# Fitting a nanobody to the strands of a DUF2807 protein

A surface built from β-strands poses an awkward chemical problem when charged and polar side chains lie among small nonpolar ones. A binder must cover the nonpolar parts while replacing the hydrogen bonds that the polar groups would otherwise make with water. Here the surface belongs to a DUF2807 domain-containing protein from a Chloroflexota bacterium, and the binder is a nanobody. All the structures and changes in binding described below are predictions of a computational model, not observations.

Target sequence: MAGSLLHVLMLGGLLASSTAWGAPTALEPVVGSGNTISEERSVGAFTELHLATIGTVVLAQGPSPALVAEGEDNILPHLRTRVSDNRLTIDFEPGTYHLTRPLTLYVTVPEVTLLHLSGSGRLEAAELAAGSLEVGLSGSGAATIGRLSASALAVQISGSGAATLAGQTDRQEVTLTGSGQYRAGDLKSQRASVAVRGSGAARVWATDALDVTIIGSGAVEYGGGPNITRSITGSGRLVRVAGD

Starting nanobody: DVQLVESGGGLVQPGGSLRLSCAASGRYPSNGPRGWFRQAPGKEREFVVAIRFSGRTFDAVSLEGRFTISRDNAKNTVYLQINSLRPEDTAVYYCASMTDMFNDDFDDEEEYDYWGQGTLVTVSS

Modelled complex:
Amino acid sequence: MAGSLLHVLMLGGLLASSTAWGAPTALEPVVGSGNTISEERSVGAFTELHLATIGTVVLAQGPSPALVAEGEDNILPHLRTRVSDNRLTIDFEPGTYHLTRPLTLYVTVPEVTLLHLSGSGRLEAAELAAGSLEVGLSGSGAATIGRLSASALAVQISGSGAATLAGQTDRQEVTLTGSGQYRAGDLKSQRASVAVRGSGAARVWATDALDVTIIGSGAVEYGGGPNITRSITGSGRLVRVAGD
Amino acid sequence: DVQLVESGGGLVQPGGSLRLSCAASGRYPSNGPRGWFRQAPGKEREFVVAIRFSGRTFDAVSLEGRFTISRDNAKNTVYLQINSLRPEDTAVYYCASMTDMFNDDFDDEEEYDYWGQGTLVTVSS
Repeated sequence: MAGSLLHVLMLGGLLASSTAWGAPTALEPVVGSGNTISEERSVGAFTELHLATIGTVVLAQGPSPALVAEGEDNILPHLRTRVSDNRLTIDFEPGTYHLTRPLTLYVTVPEVTLLHLSGSGRLEAAELAAGSLEVGLSGSGAATIGRLSASALAVQISGSGAATLAGQTDRQEVTLTGSGQYRAGDLKSQRASVAVRGSGAARVWATDALDVTIIGSGAVEYGGGPNITRSITGSGRLVRVAGD
Repeated sequence: DVQLVESGGGLVQPGGSLRLSCAASGRYPSNGPRGWFRQAPGKEREFVVAIRFSGRTFDAVSLEGRFTISRDNAKNTVYLQINSLRPEDTAVYYCASMTDMFNDDFDDEEEYDYWGQGTLVTVSS
């Protein structure tokens, strides 16, 4: 046992609690209490949202920004919800966390221009209206928008996550550079541009024009009756699907 | 591949204004951030402004708001409005684009994947 070998004690005990020696170098995880609470958090104005961790964001539009965090009473104090440079970022203080109950953030904001999921969390919105909207998944998470109304939509999925979008947009520009999925067969667009690099898959609906680039083994499925421009390198495929 | 073509350069008098255009052609990637850089004679290239697909802009602090960027996503074109021109603004102006939609290093020229050939702006002295 090396507990009494703490040389710092000879110096007046300036060290952090070292160590309960015998302990490994890893930080101990914070294990959720199982006791769920709700807490309202004050947030400033923003139009951009970044979910950088686990949990679920339920996003709605309303007249002013609001956030209610629902989670275990010993987990929430480590959850950060900060607005800086027009962006709400949701992440955790450094550490290891083992949640035993769901973590859910109910977020209301008047206007949305950017949604970024870089962790393994989920984002759900029943309805969203936007002019130009950016949606990105760079982790393994999932985004669902039940009824989008937009003029321009840009989507990038560079991880293994999935985005499911329905509604309408005048145009969409979609890039998959990993193994993720874009599920937008119910998103009506006039023009779509889709690039798949890797093994990912996209399903889109376009009425006027569809430009497709596939490099690798990925797939694009499409509906509507668009004019098609295609470039396929590798074993990928472009397939027309019924139901539109 | 993206091709970027700048236009609108020329000779102007001090205090004047000029509008530069940068049209993108090709297909992918076109939805990432776009930026303007400039290189004055004998100087290193420096960041001017950038704009996201959403229309949010990022300015070099030293330029005091005299440079306004805008973006027309339907035309794949960004514009640079330069007001209150000074002789020190004489430079070749370059348009550039990033492929990574979420790259926030707008003033780092190494983060831009595609570049135009540049357009010369000369402010008489």

Residues are numbered sequentially along each chain, not by an antibody scheme. Each mutant is made from the working design, the best so far, and compared with it.

## The CDR loops and the region around target R87

The first mutant changes R to F at position 52 in CDR2 and D to S at position 104 in CDR3. Following these mutations, the nanobody is predicted to bind far less tightly. In the starting design, binder R52 forms a salt bridge with target E134, although it also lies near the like charge of target R87, and binder D104 pairs with R87. Neither replacement is charged, and the model cannot place the mutant reliably. Lost charge pairing is a plausible cause, but the two mutations cannot be separated.

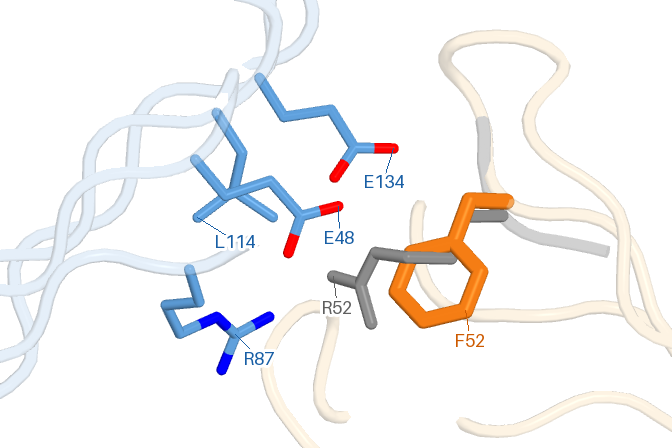
R to F at position 52 beside target E48, R87, L114 and E134, with the old side chain gray, the new one orange and target residues blue. In every panel, a dashed line is a polar contact in that particular model; the description keeps to bonds found in a majority of the models.

Once F is changed to Y at position 102 in CDR3, binding is expected to decrease. The phenylalanine rests against target L114, H116 and G136. Tyrosine keeps H116 and G136, reaches S138 and makes a main-chain hydrogen bond to target R87, but leaves L114. Despite new contacts elsewhere, the added hydroxyl seems to suit this patch less well than a plain ring.

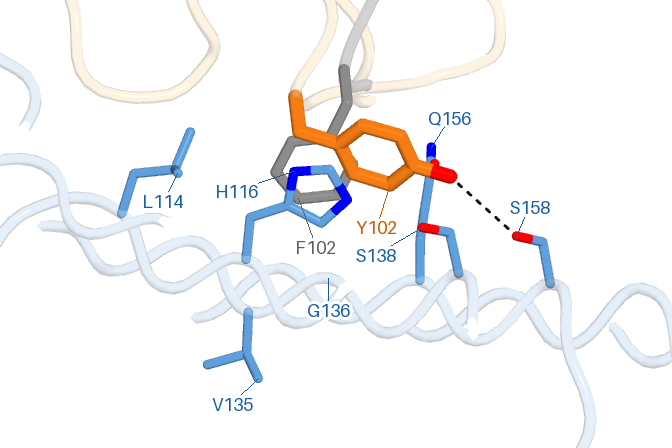
F to Y at position 102, with target L114, H116, G136 and S138.

The next mutant combines R to W at position 27 in CDR1 with D to G at position 104. Its predicted affinity decreases. Binder R27 touches target D211, whereas tryptophan lies against A195, and glycine gives up the salt bridge to target R87. Binder R52 also switches from target E134 to E48, and binder M101 loses its hydrogen bond to target Q156. The cost may be spread over all three loops, and the starting design remains the working design.

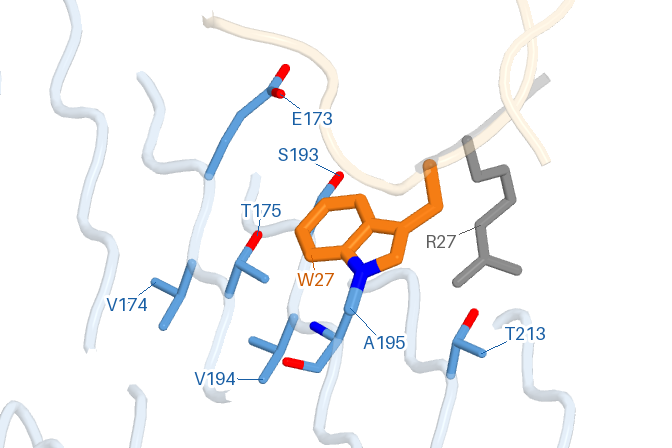
R to W at position 27, with target T175, S193, A195 and T213.

## CDR1 and the strands around target E173

Relative to the working design, P to F at position 29 together with N to G at position 31 makes the nanobody a better predicted binder. Proline has no steady contact, but phenylalanine spreads across target V155, Q156, E173, V174 and T175. Glycine surrenders the asparagine's hydrogen bond to Q156 and its packing against A154 and E173, only grazing the surface. The ring probably buries enough to repay that loss, and glycine may give it room, though neither mutation is tested alone. Both are carried forward.

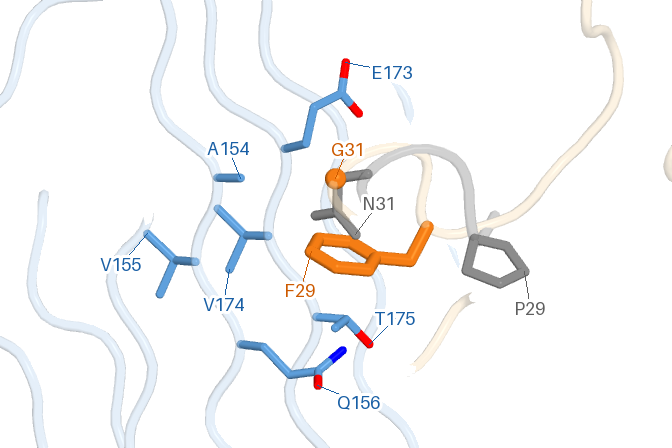
P to F at position 29 and N to G at position 31, with target A154, V155, Q156, E173, V174 and T175.

Following F to T at position 29 and R to H at position 56 in CDR2, the nanobody is predicted to bind less tightly. Threonine only brushes target E173, and the hydrogen bond from binder S30 to E173 disappears. Binder R56 forms a salt bridge with target E48, donates a hydrogen bond to the backbone of D85 and lies against N86. Histidine, shorter and mostly uncharged, hardly reaches them. Either loss could explain the result.

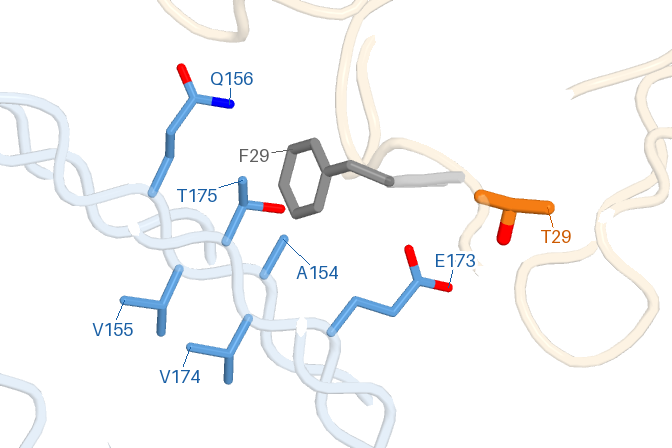
F to T at position 29, with target V155, Q156, E173, V174 and T175.

With R to E at position 27 and M to W at position 101 in CDR3, binding is expected to decrease sharply. In the working design, R27 pairs with target D211 and hydrogen-bonds to the backbone of V212 and R230. Glutamate has the same charge as D211 and cannot donate those bonds. Tryptophan retains the methionine's contacts with target A154, V155 and Q156 but loses E134, while binder F29 slips off part of its patch. Both charge reversal and crowding may contribute.

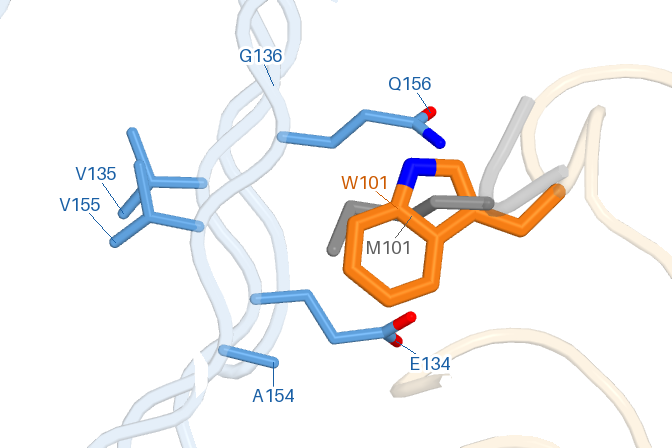
M to W at position 101, with target E134, A154, V155 and Q156.

For the mutant with R to P at position 27 and F to L at position 29, predicted affinity decreases. Proline trades the arginine's salt bridge and side-chain hydrogen bonds for a main-chain interaction with target T213. Leucine only skims target E173 and S193, and binder Y28 moves onto target T175 and A195. Leucine's poor coverage suggests that hydrophobicity alone does not replace the flat ring, although the proline may also displace the loop.

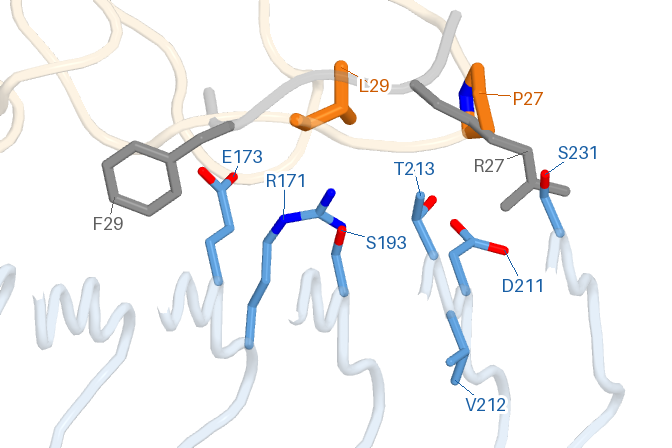
R to P at position 27 and F to L at position 29, with target E173, S193, D211, T213 and S231.

Relative to the working design, Y to T at position 28 gives a poorer predicted binder. Direct contacts do not explain this: the tyrosine has no steady target contact here, and threonine only grazes target R197. Binder R27, F29 and S54 each lose an interaction, however, so the tyrosine may help hold its neighbours in position.

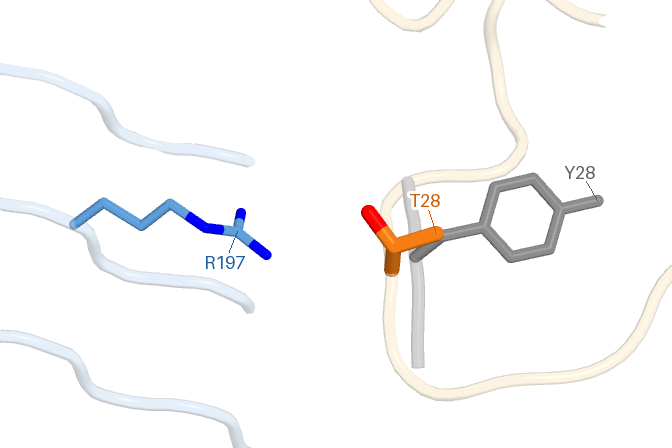
Y to T at position 28, with target R197.

## CDR3 and the strands around target Q156

Following M to Y at position 101, the nanobody is predicted to bind far less tightly. Methionine lies across target E134, A154, V155 and Q156, with its main chain hydrogen-bonded to Q156. With tyrosine, no reliable complex emerges. This site probably favors a slim, flexible chain over a rigid ring, which also fits the earlier mutant containing W101.

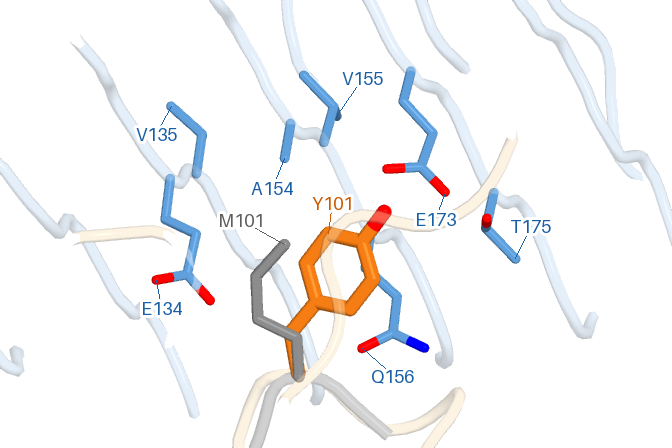
M to Y at position 101, with target E134, A154, V155 and Q156.

Once F becomes W at position 102, binding is expected to decrease. The phenylalanine now touches target H116, G136, S138 and Q156. Tryptophan keeps H116 and G136 and adds V135 but leaves the others, and binder M101 loses target V155. Tyrosine and tryptophan are both larger and more polar than phenylalanine, and either property could account for their poorer showing.

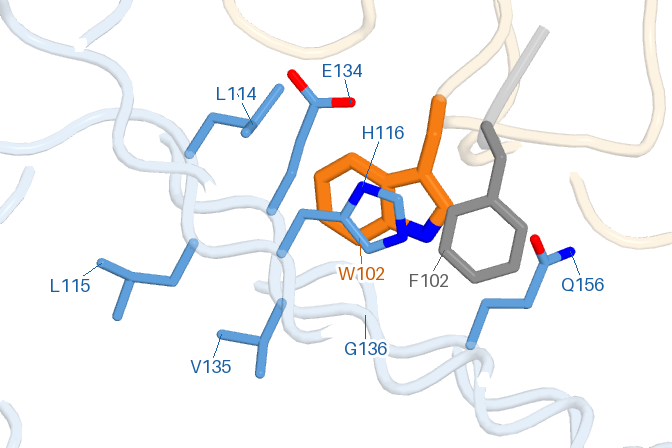
F to W at position 102, with target H116, V135, G136 and Q156.

The next mutant changes T to V at position 99 and D to E at position 104, both in CDR3. Its predicted affinity increases. Valine loses the main-chain hydrogen bond to target Q156, but binder D100 gains a hydrogen bond to that residue. Glutamate preserves the salt bridge with target R87. Its extra methylene may let the loop settle more comfortably, but the contacts do not show which mutation helps. Both join the working design.

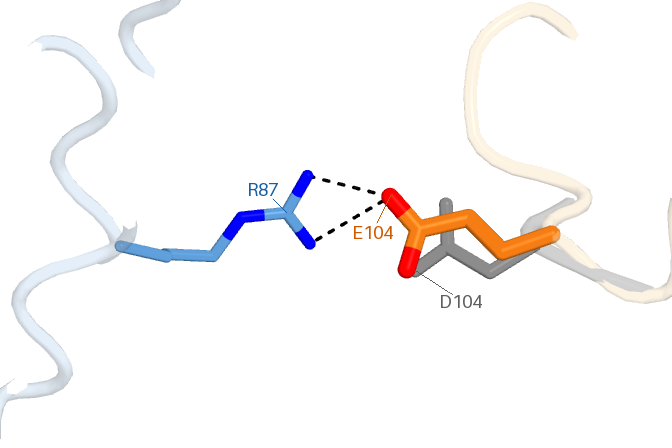
D to E at position 104, with target R87.

## Positions 29 to 31 and their partner loops

Relative to the working design, F to S at position 29 with G to F at position 31 makes a much poorer predicted binder. F29 covers target E173, V174 and T175, while G31 sits close to target E134 and A154. The model finds no dependable arrangement for the mutant. Serine probably leaves the first patch uncovered, and a ring at position 31 may not fit.

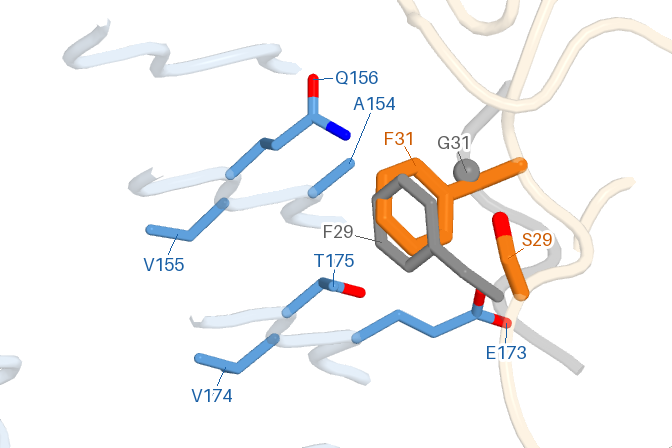
F to S at position 29 and G to F at position 31, with target A154, E173, V174 and T175.

Following S to W at position 30, the nanobody is predicted to bind more tightly. Serine hydrogen-bonds to target E173, and tryptophan keeps a bond to the same residue through its main chain. The indole gains no steady packing against the target, so the contacts leave the improvement unexplained, though it may influence the loop's shape. W30 is carried forward.

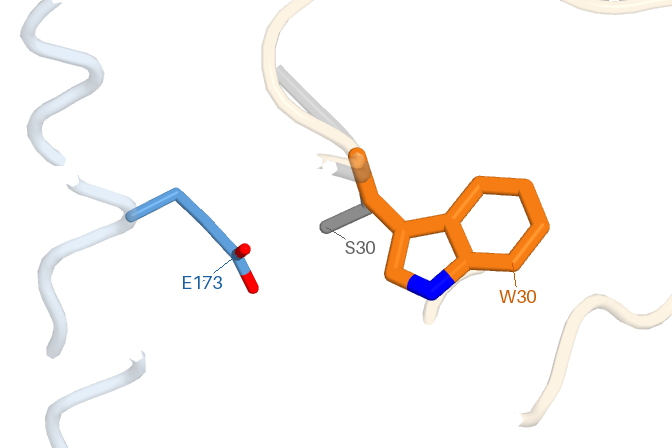
S to W at position 30, with target E173.

With G to T at position 31 and S to G at position 54 in CDR2, binding is expected to decrease sharply. Threonine gains contact with target A154 and E173, but binder F29 loses target V155 and V174. Serine 54 touches target T113 and hydrogen-bonds to E134 through both its hydroxyl and its main chain, whereas glycine keeps neither bond. The new CDR1 contacts apparently do not repay these losses.

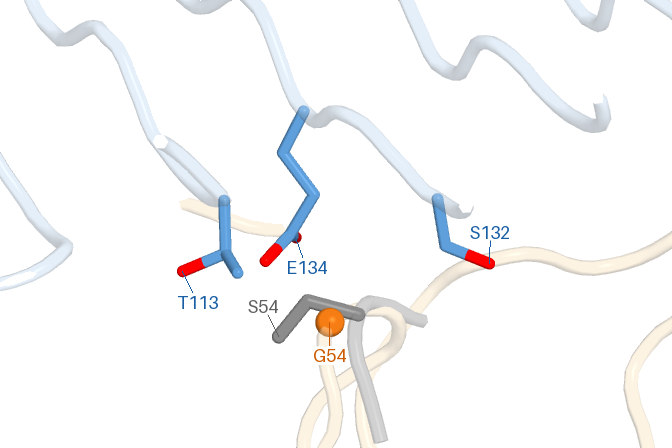
S to G at position 54, with target T113, S132 and E134.

For F to Y at position 29 combined with E to Q at position 104, predicted affinity decreases greatly. Tyrosine makes no steady contact with the patch that phenylalanine covers, perhaps because its hydroxyl is hard to accommodate. Glutamine still touches target R87 but cannot form a salt bridge. Binder W30 and S54 also lose their hydrogen bonds to target E173 and E134, respectively. Both mutations are chemically modest, and either could set off this wider disruption.

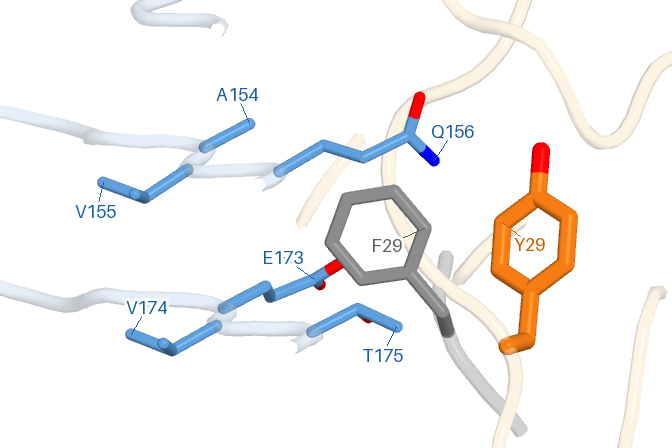
F to Y at position 29, with target V155, E173, V174 and T175.

## The assembled interface

The best design overall carries F29, W30, G31, V99 and E104 in place of the starting residues. It is predicted to bind far better than the starting nanobody, and its interface is modelled with confidence.

Final nanobody: DVQLVESGGGLVQPGGSLRLSCAASGRYFWGGPRGWFRQAPGKEREFVVAIRFSGRTFDAVSLEGRFTISRDNAKNTVYLQINSLRPEDTAVYYCASMVDMFNEDFDDEEEYDYWGQGTLVTVSS

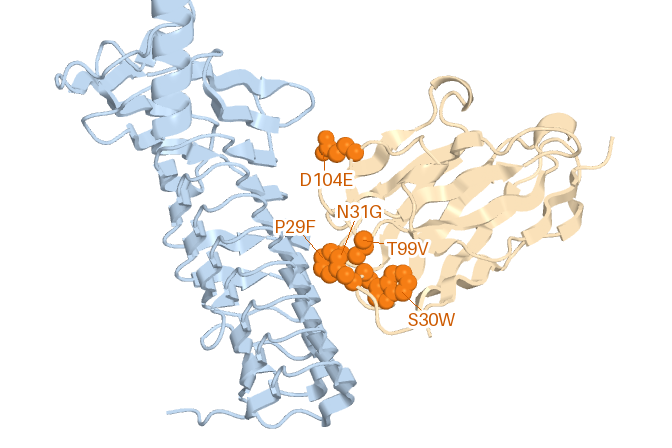
The final complex, with the target pale blue, the binder pale orange and side chains that differ from the start shown as orange spheres.

The predictions favor nonpolar side chains of well-matched size on the target's strands. These are binder F29 over target V155 and E173 to T175, a flexible M101 over A154 to Q156, and F102 against H116 and G136. Binder F53, never varied, covers target S132 and A152 to A154. In CDR1, the predictions also favor Y28 and W30, probably for indirect reasons, alongside a minimal G31.

Around this core, the favored design matches charges: binder R27 with target D211, R52 with E134, R56 with E48 and D85, and an acid at position 104 with R87. Binder S54 and D100 add hydrogen bonds to target E134 and Q156. The clearest substitutions to avoid are tyrosine at position 101, tyrosine or tryptophan at 102, and threonine at 28. With less certainty, because the evidence comes from paired mutations, the predictions also disfavor breaking the salt bridges, replacing F29, enlarging G31 or removing the hydroxyl of S54.